Designing a minibinder against a Hyphomicrobiales DUF4142 protein

The target was a DUF4142 domain-containing protein from Hyphomicrobiales. Its site combined a helical face, where hydrophobic side chains lay among charged ones, with a methionine-rich stretch near the N terminus that was largely loop.

Target sequence: MKFSNLSVVAFSVALTVQPLMAQEMKPKPAGDAAPMMAMDKPTFVKTVTSANEFEIRSSELAKQNADQAGIKSAADMIIADHRKAGDKLKATLEAKDSAPAEPVKLAPKHQKMLDQLQAARGKDFDMLYLDIQAQAHMEAVGLFRTYAGSGDDQSLVGFAKETLPSLETHLGHVKMLIAEQP

The 67-residue starting binder: QFKGGYISPDELLEAYKDFRDQGLPDEEFYDFLVEYFPDATEEQIDFAARLWEENKELFEWLYRRSQ

Computed backbone of the complex, before any changes:
Amino acid sequence: MKFSNLSVVAFSVALTVQPLMAQEMKPKPAGDAAPMMAMDKPTFVKTVTSANEFEIRSSELAKQNADQAGIKSAADMIIADHRKAGDKLKATLEAKDSAPAEPVKLAPKHQKMLDQLQAARGKDFDMLYLDIQAQAHMEAVGLFRTYAGSGDDQSLVGFAKETLPSLETHLGHVKMLIAEQP
Amino acid sequence: QFKGGYISPDELLEAYKDFRDQGLPDEEFYDFLVEYFPDATEEQIDFAARLWEENKELFEWLYRRSQ
Repeated sequence: MKFSNLSVVAFSVALTVQPLMAQEMKPKPAGDAAPMMAMDKPTFVKTVTSANEFEIRSSELAKQNADQAGIKSAADMIIADHRKAGDKLKATLEAKDSAPAEPVKLAPKHQKMLDQLQAARGKDFDMLYLDIQAQAHMEAVGLFRTYAGSGDDQSLVGFAKETLPSLETHLGHVKMLIAEQP
Repeated sequence: QFKGGYISPDELLEAYKDFRDQGLPDEEFYDFLVEYFPDATEEQIDFAARLWEENKELFEWLYRRSQ
């Protein structure tokens, strides 16, 4: 449902007389662990497993194919940290009598992005990688904040809280690299 | 679509692209989100708005790259 659809004549007459003017941007500050939205363990584990493997595989491609040394350096850090995060997730699941993380099957979204990166070279690779890493790390920060604030498995809440600083550091590096682009 | 938790960065990016195409000032984005996601709770909108506020330069980069 978009503006035009919600502007059904009877209701839109009342609302369209009031323009979409600047109103104070008033996000209620989410506290650091504020429960924004509940998320369950299966959804969190499935999502993190695919995203983490994607970060490793896409950054391995960046090591091989990126032109910019700064991008290769960020890729090294991302690989190391996401391997550590993957090992920690696996250990957390095994310690809770959960089934071990199994061979990773990338979600279709992640496989599509990986295929696009595999086909890109040079400057096109660098820009696509930065686009992807910006989106992926914003998603990861959002996901981990959500689970850390309202997750249903306390060991995985701990994992999310422990891992979140690394994800925020990665996002900061991506911002720096993007600011350096012409 | 945000059922089952939160407004995803993908959905937020699409909202941002539409917002940016209208040329509205940043101060209008929160109210834009409320109208763009009429089924969202206040907590879902606040989360999305905070993500945008913290990452404005990334949203602008992604918008420009999509043009």

All structures and mutation effects here came from computation, and none was measured at the bench. Each mutant was made from the best design so far, called the template, and compared with it.

In the starting model, binder helix 3 supplied most of the interface. Its Leu58 and Phe59 lay against target Met138, its Trp61 and Arg65 engaged target Met127 and Asp131, and its Glu54 paired with target Arg145. Binder helix 1 rested Pro9 on target Met138 and Glu139, while helix 2 touched target Met25.

The first mutant, Y6M+E35V, left predicted binding unchanged. Binder loop residue 6 kept its contact with target Met37, added a backbone hydrogen bond to it and reached target Thr146. In helix 2, Val35 found target Met25, where the glutamate had lacked a steady partner. The binder shifted and gained other contacts too, but a longer list of contacts did not make a better design, and the template stayed.

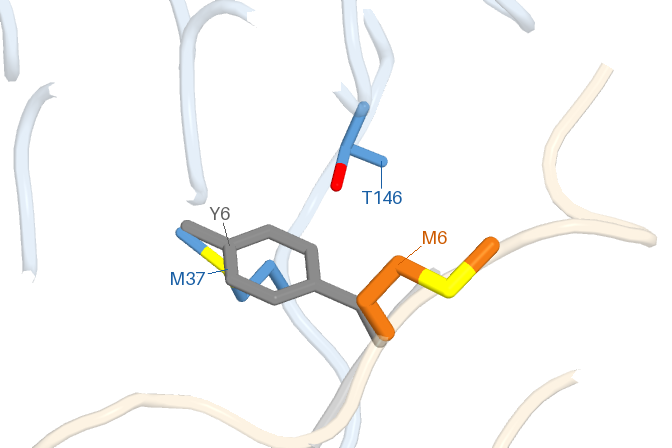
Y6M near target Met37 and Thr146, with the old binder laid onto the new pose, the old side chain gray, the new one orange and target residues blue. In every panel, a dashed line is a polar contact in that particular model; the description keeps to bonds found in a majority of the models.

Q22M+E57A was a poorer predicted binder. Gln22 in binder helix 1 had only grazed target Phe3, and Glu57 in helix 3 had rested against target Lys175. Neither replacement held a steady contact, and the pose moved. Losing an acidic neighbor of the lysine may have mattered, but the pair did not separate the two effects.

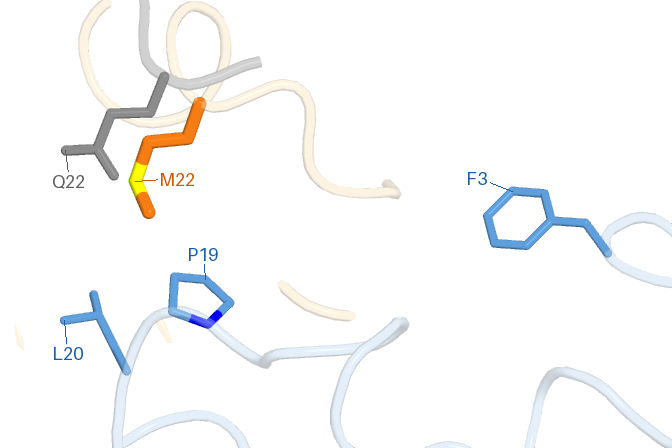
Q22M, shown with target Phe3, Pro19 and Leu20.

I7L+W61L was disfavored by the calculation. Binder loop residue 7 had no lasting contact in either form. Binder Trp61 had spanned target Met127, Ile178 and Gln181 and hydrogen-bonded to Asp131, whereas leucine reached only target Ile178 and Ala179. Neighboring helix 3 contacts also dropped away. Leucine is smaller and has no side-chain hydrogen-bond donor, a plausible reason for the loss.

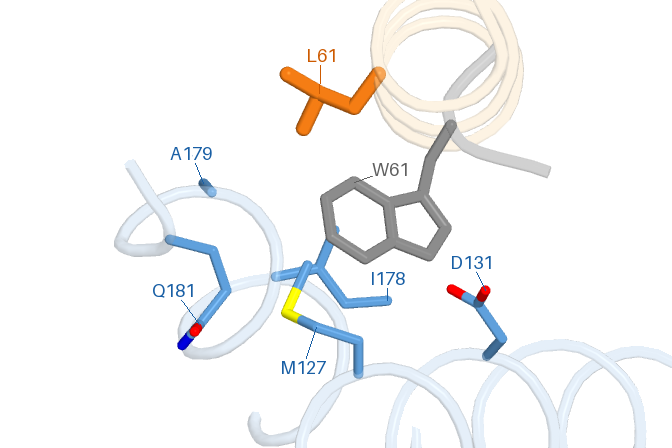
W61L among target Met127, Asp131, Ile178, Ala179 and Gln181.

With R50K, predicted binding was about the same. Arg50 in binder helix 3 had sat close to the like charge of target Arg145, and lysine, still positive, made only glancing contact with it in a shifted pose.

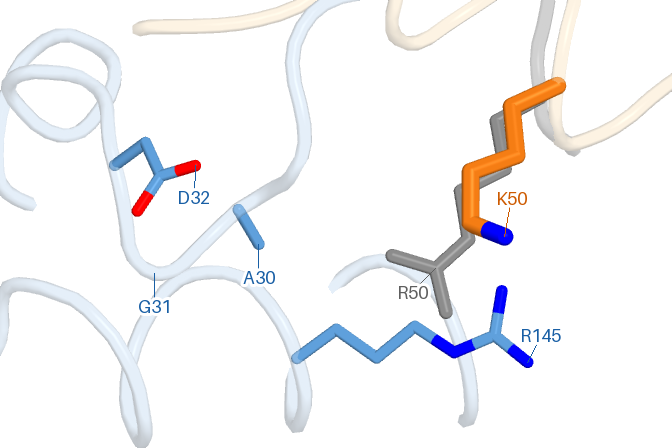
R50K beside target Ala30, Gly31, Asp32 and Arg145.

R50S+R65S was expected to reduce affinity greatly. Binder Ser50 removed the positive charge near target Arg145, but Ser65 gave up the arginine's salt bridge to target Asp131 and its packing against target Met127. Binder contacts with target Leu171 and Lys175 were also lost as the pose moved. Position 65 seemed the likelier cause, since serine has neither the reach nor the charge of arginine, though it was never changed alone.

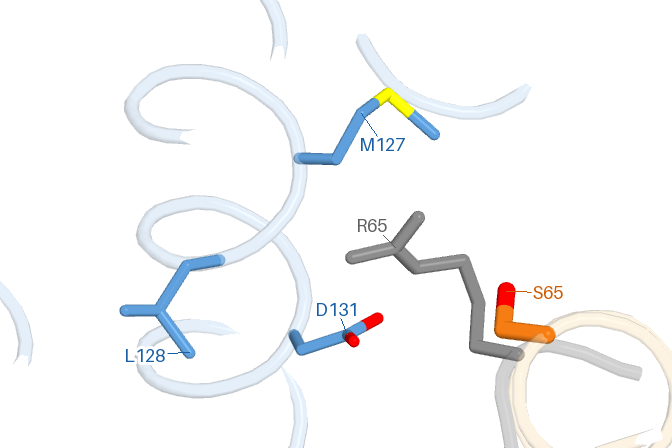
R65S with target Met127, Leu128 and Asp131.

Y6M+E54K was a far poorer predicted binder. The binder could not be placed reliably, so there were no new contacts to interpret. Binder Tyr6 had touched target Met37, and Glu54 had made a salt bridge to target Arg145 and a backbone hydrogen bond to target Lys175. Because Y6M had been tolerated alongside E35V, suspicion fell on the charge reversal, which would put a lysine near those basic residues.

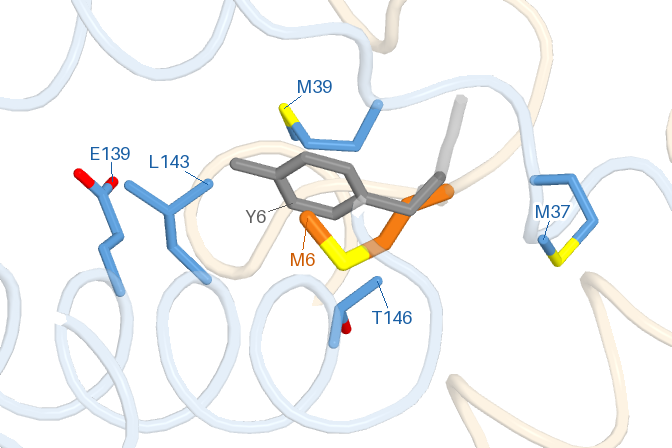
Y6M, shown with target Met37, Met39, Glu139, Leu143 and Thr146.

E28L made no appreciable difference to predicted binding. Glu28 in binder helix 2 had no steady partner, and leucine merely brushed target Gln18, so the added hydrophobic surface apparently had little to bury itself against.

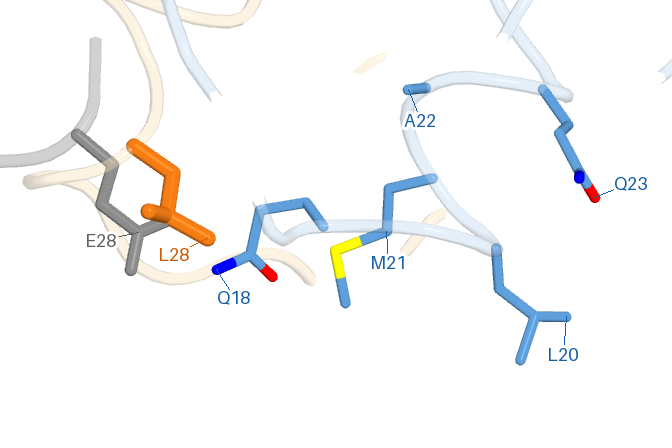
E28L near target Gln18, Leu20, Met21, Ala22 and Gln23.

D10S+W61R was neutral in the calculation. In binder helix 1, Ser10 lost the salt bridge to target Lys109 but also removed a negative charge from beside target Glu139. Binder Arg61 formed a salt bridge with target Asp131 and kept contact with Ile178, while some nearby packing was lost. Unlike leucine, arginine could serve both the acidic and the hydrophobic partner, although opposing effects of the two mutations might also have cancelled.

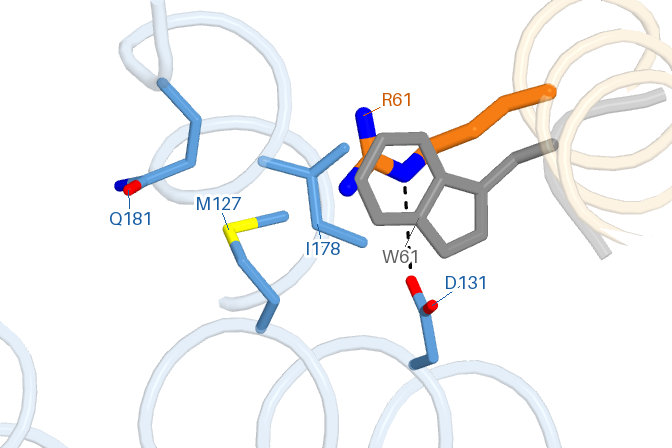
W61R among target Met127, Asp131, Ile178 and Gln181.

R50V left predicted binding unchanged. Binder Val50 hardly reached target Arg145, and removing the like charge brought no benefit. That suggested the repulsion cost little, and it strengthened the case against R65S in the earlier double serine mutant.

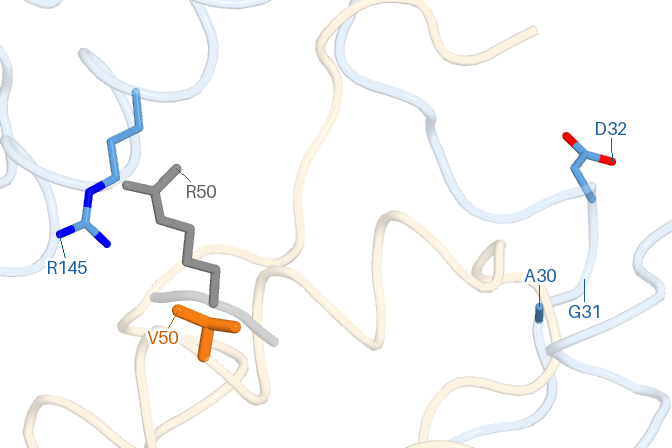
R50V beside target Ala30, Gly31, Asp32 and Arg145.

E27D+Y30R was expected neither to help nor to hurt. In binder helix 2, Tyr30 had lain against target Met25 and Glu27 had skimmed it. Neither new residue held a contact in the shifted pose, so those interactions looked dispensable. The starting design remained the template.

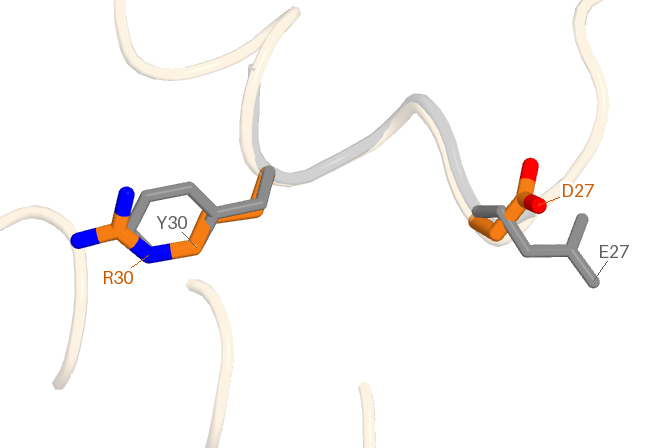
Y30R and E27D, with the old binder laid onto the new pose and no target residue close enough to draw.

Q22R+E57P was a better predicted binder and became the template. The pose shifted, and binder residue 22 exchanged a faint touch on target Phe3 for packing against target Met25, something arginine's long aliphatic stem allows. Binder Pro57 lost the contact with target Lys175, just as alanine had, so that loss alone was a poor explanation for the earlier result. Proline restricts the backbone and may have altered how helix 3 sat.

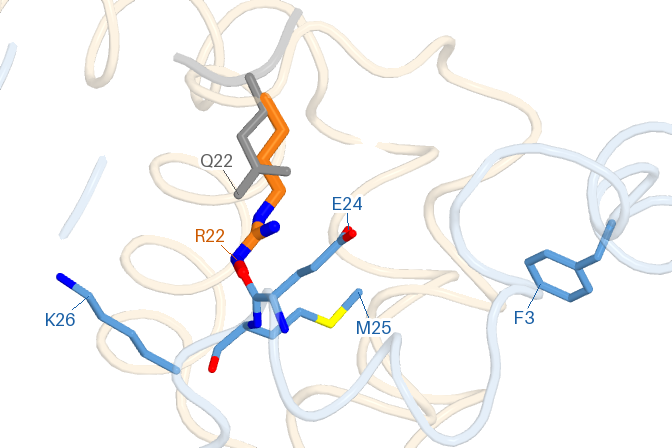
Q22R with target Phe3, Glu24, Met25 and Lys26.

R22M, made on this new template, left predicted binding about the same. Binder Met22 did not maintain the contact with target Met25, which therefore seemed inessential. This mutant also differed from the disfavored Q22M+E57A only in having proline instead of alanine at 57. The comparison pointed to Pro57 as the useful change, though its contacts did not explain why. The template kept Arg22.

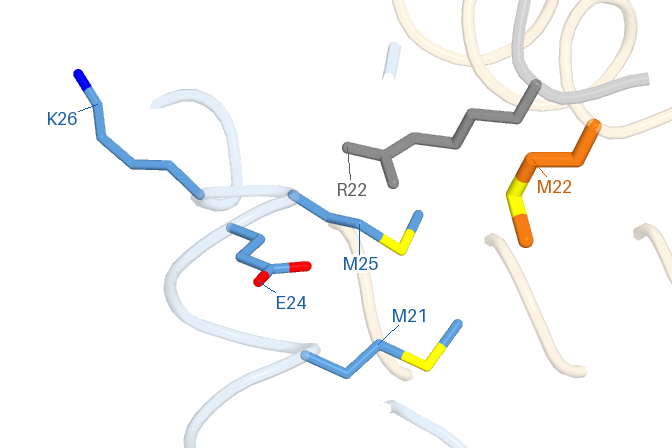
R22M with target Met21, Glu24, Met25 and Lys26.

P9I+Y30R improved predicted binding, and both mutations were carried forward. Ile9 in binder helix 1 preserved the packing against target Met138 and Glu139 and added a backbone hydrogen bond to Glu139. Isoleucine has the backbone NH that proline lacks, a natural partner for a carboxylate. Binder Tyr6 now also hydrogen-bonded to target Glu139, binder Leu13 reached target Gln135, and binder Asp10 no longer crowded the charge of Glu139. Binder residue 30 had no steady contact before or after, making P9I the likelier contributor, although it was not tested alone.

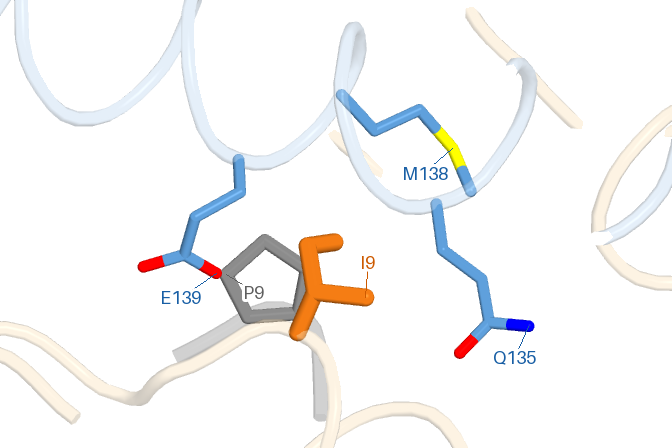
P9I against target Gln135, Met138 and Glu139.

For L13M+D18N, predicted binding was unchanged. In binder helix 1, Met13 lost the leucine's contact with target Gln135, and Asn18 lost a marginal one with target Met25. Elsewhere, binder Phe2 gained target Thr146, while a backbone hydrogen bond to target Lys28 and packing against Ala30 disappeared. Neither mutation was kept.

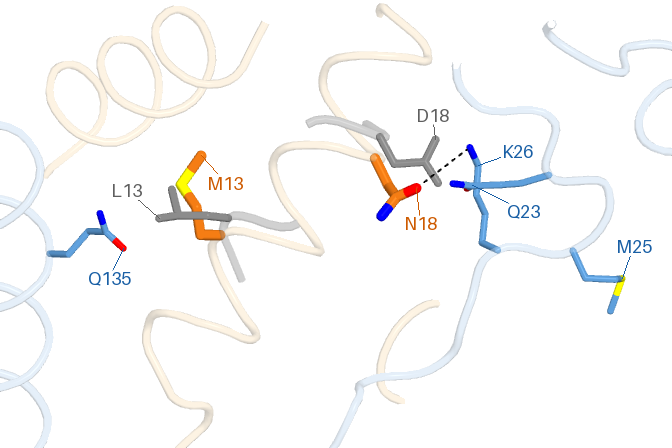
D18N and L13M with target Gln23, Met25, Lys26 and Gln135.

F37L+Q44L was neither favored nor disfavored by the calculation, and the template stayed. Binder loop residue 37 went from packing against target Lys28 to scarcely meeting it. In helix 3, Leu44 still lay on target Met36 but could not make glutamine's hydrogen bond to the backbone of target Ala34. The shifted pose also broke the salt bridge from binder Glu14 to target Lys28. This part of the target loop appeared forgiving.

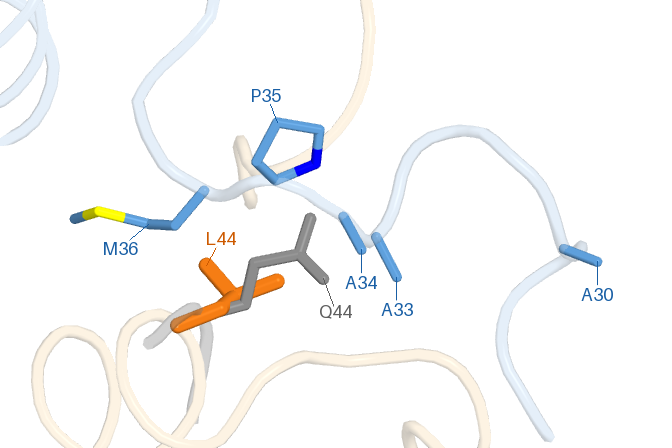
Q44L near target Ala30, Ala33, Ala34, Pro35 and Met36.

F19L was expected to enhance affinity and was kept. Residue 19 in binder helix 1 made no steady target contact as either phenylalanine or leucine, so the contacts did not explain the gain. A change in the binder's own packing was one possibility.

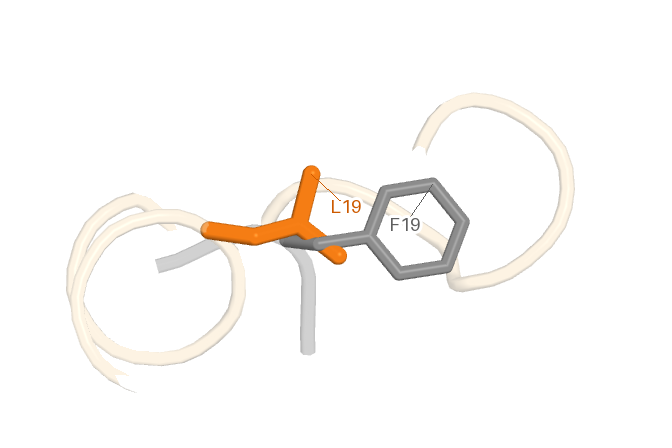
F19L, with no target residue close enough to draw.

The best design overall carried P9I+F19L+Q22R+Y30R+E57P. It was a far better predicted binder than the start, with a confidently modelled interface.

Its sequence: QFKGGYISIDELLEAYKDLRDRGLPDEEFRDFLVEYFPDATEEQIDFAARLWEENKPLFEWLYRRSQ

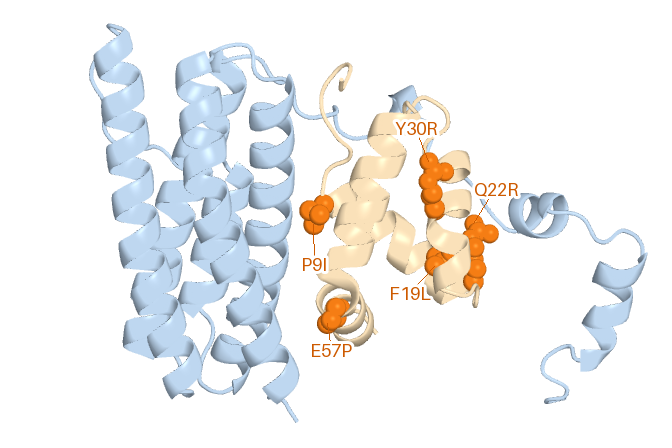
The final complex, with the target pale blue, the binder pale orange and the side chains that differ from the start as orange spheres.

Taken together, the predictions favored a binder that covered the target's helical face with hydrophobic side chains and matched the surrounding charges. Binder Leu58 and Phe59 covered target Met138, flanked by Phe47 and Leu62, although none of these was varied. The calculations appeared to prefer an acid at binder position 54 for target Arg145, arginine at 65 for target Asp131, and a large hydrogen-bond donor at 61 that reached both target Asp131 and Ile178. Mutants that reversed the charge at 54, or put leucine at 61 or serine at 65, were disfavored, each alongside a second mutation.

The favored design also offered target Glu139 hydrogen bonds from binder Tyr6 and from the backbone of a hydrophobic residue at 9. Proline at binder position 57 and leucine at 19 were preferred despite having no steady target contact. By contrast, the predictions gave little reason to remove the charge at binder position 50 or to add hydrophobic side chains facing the target's N-terminal stretch.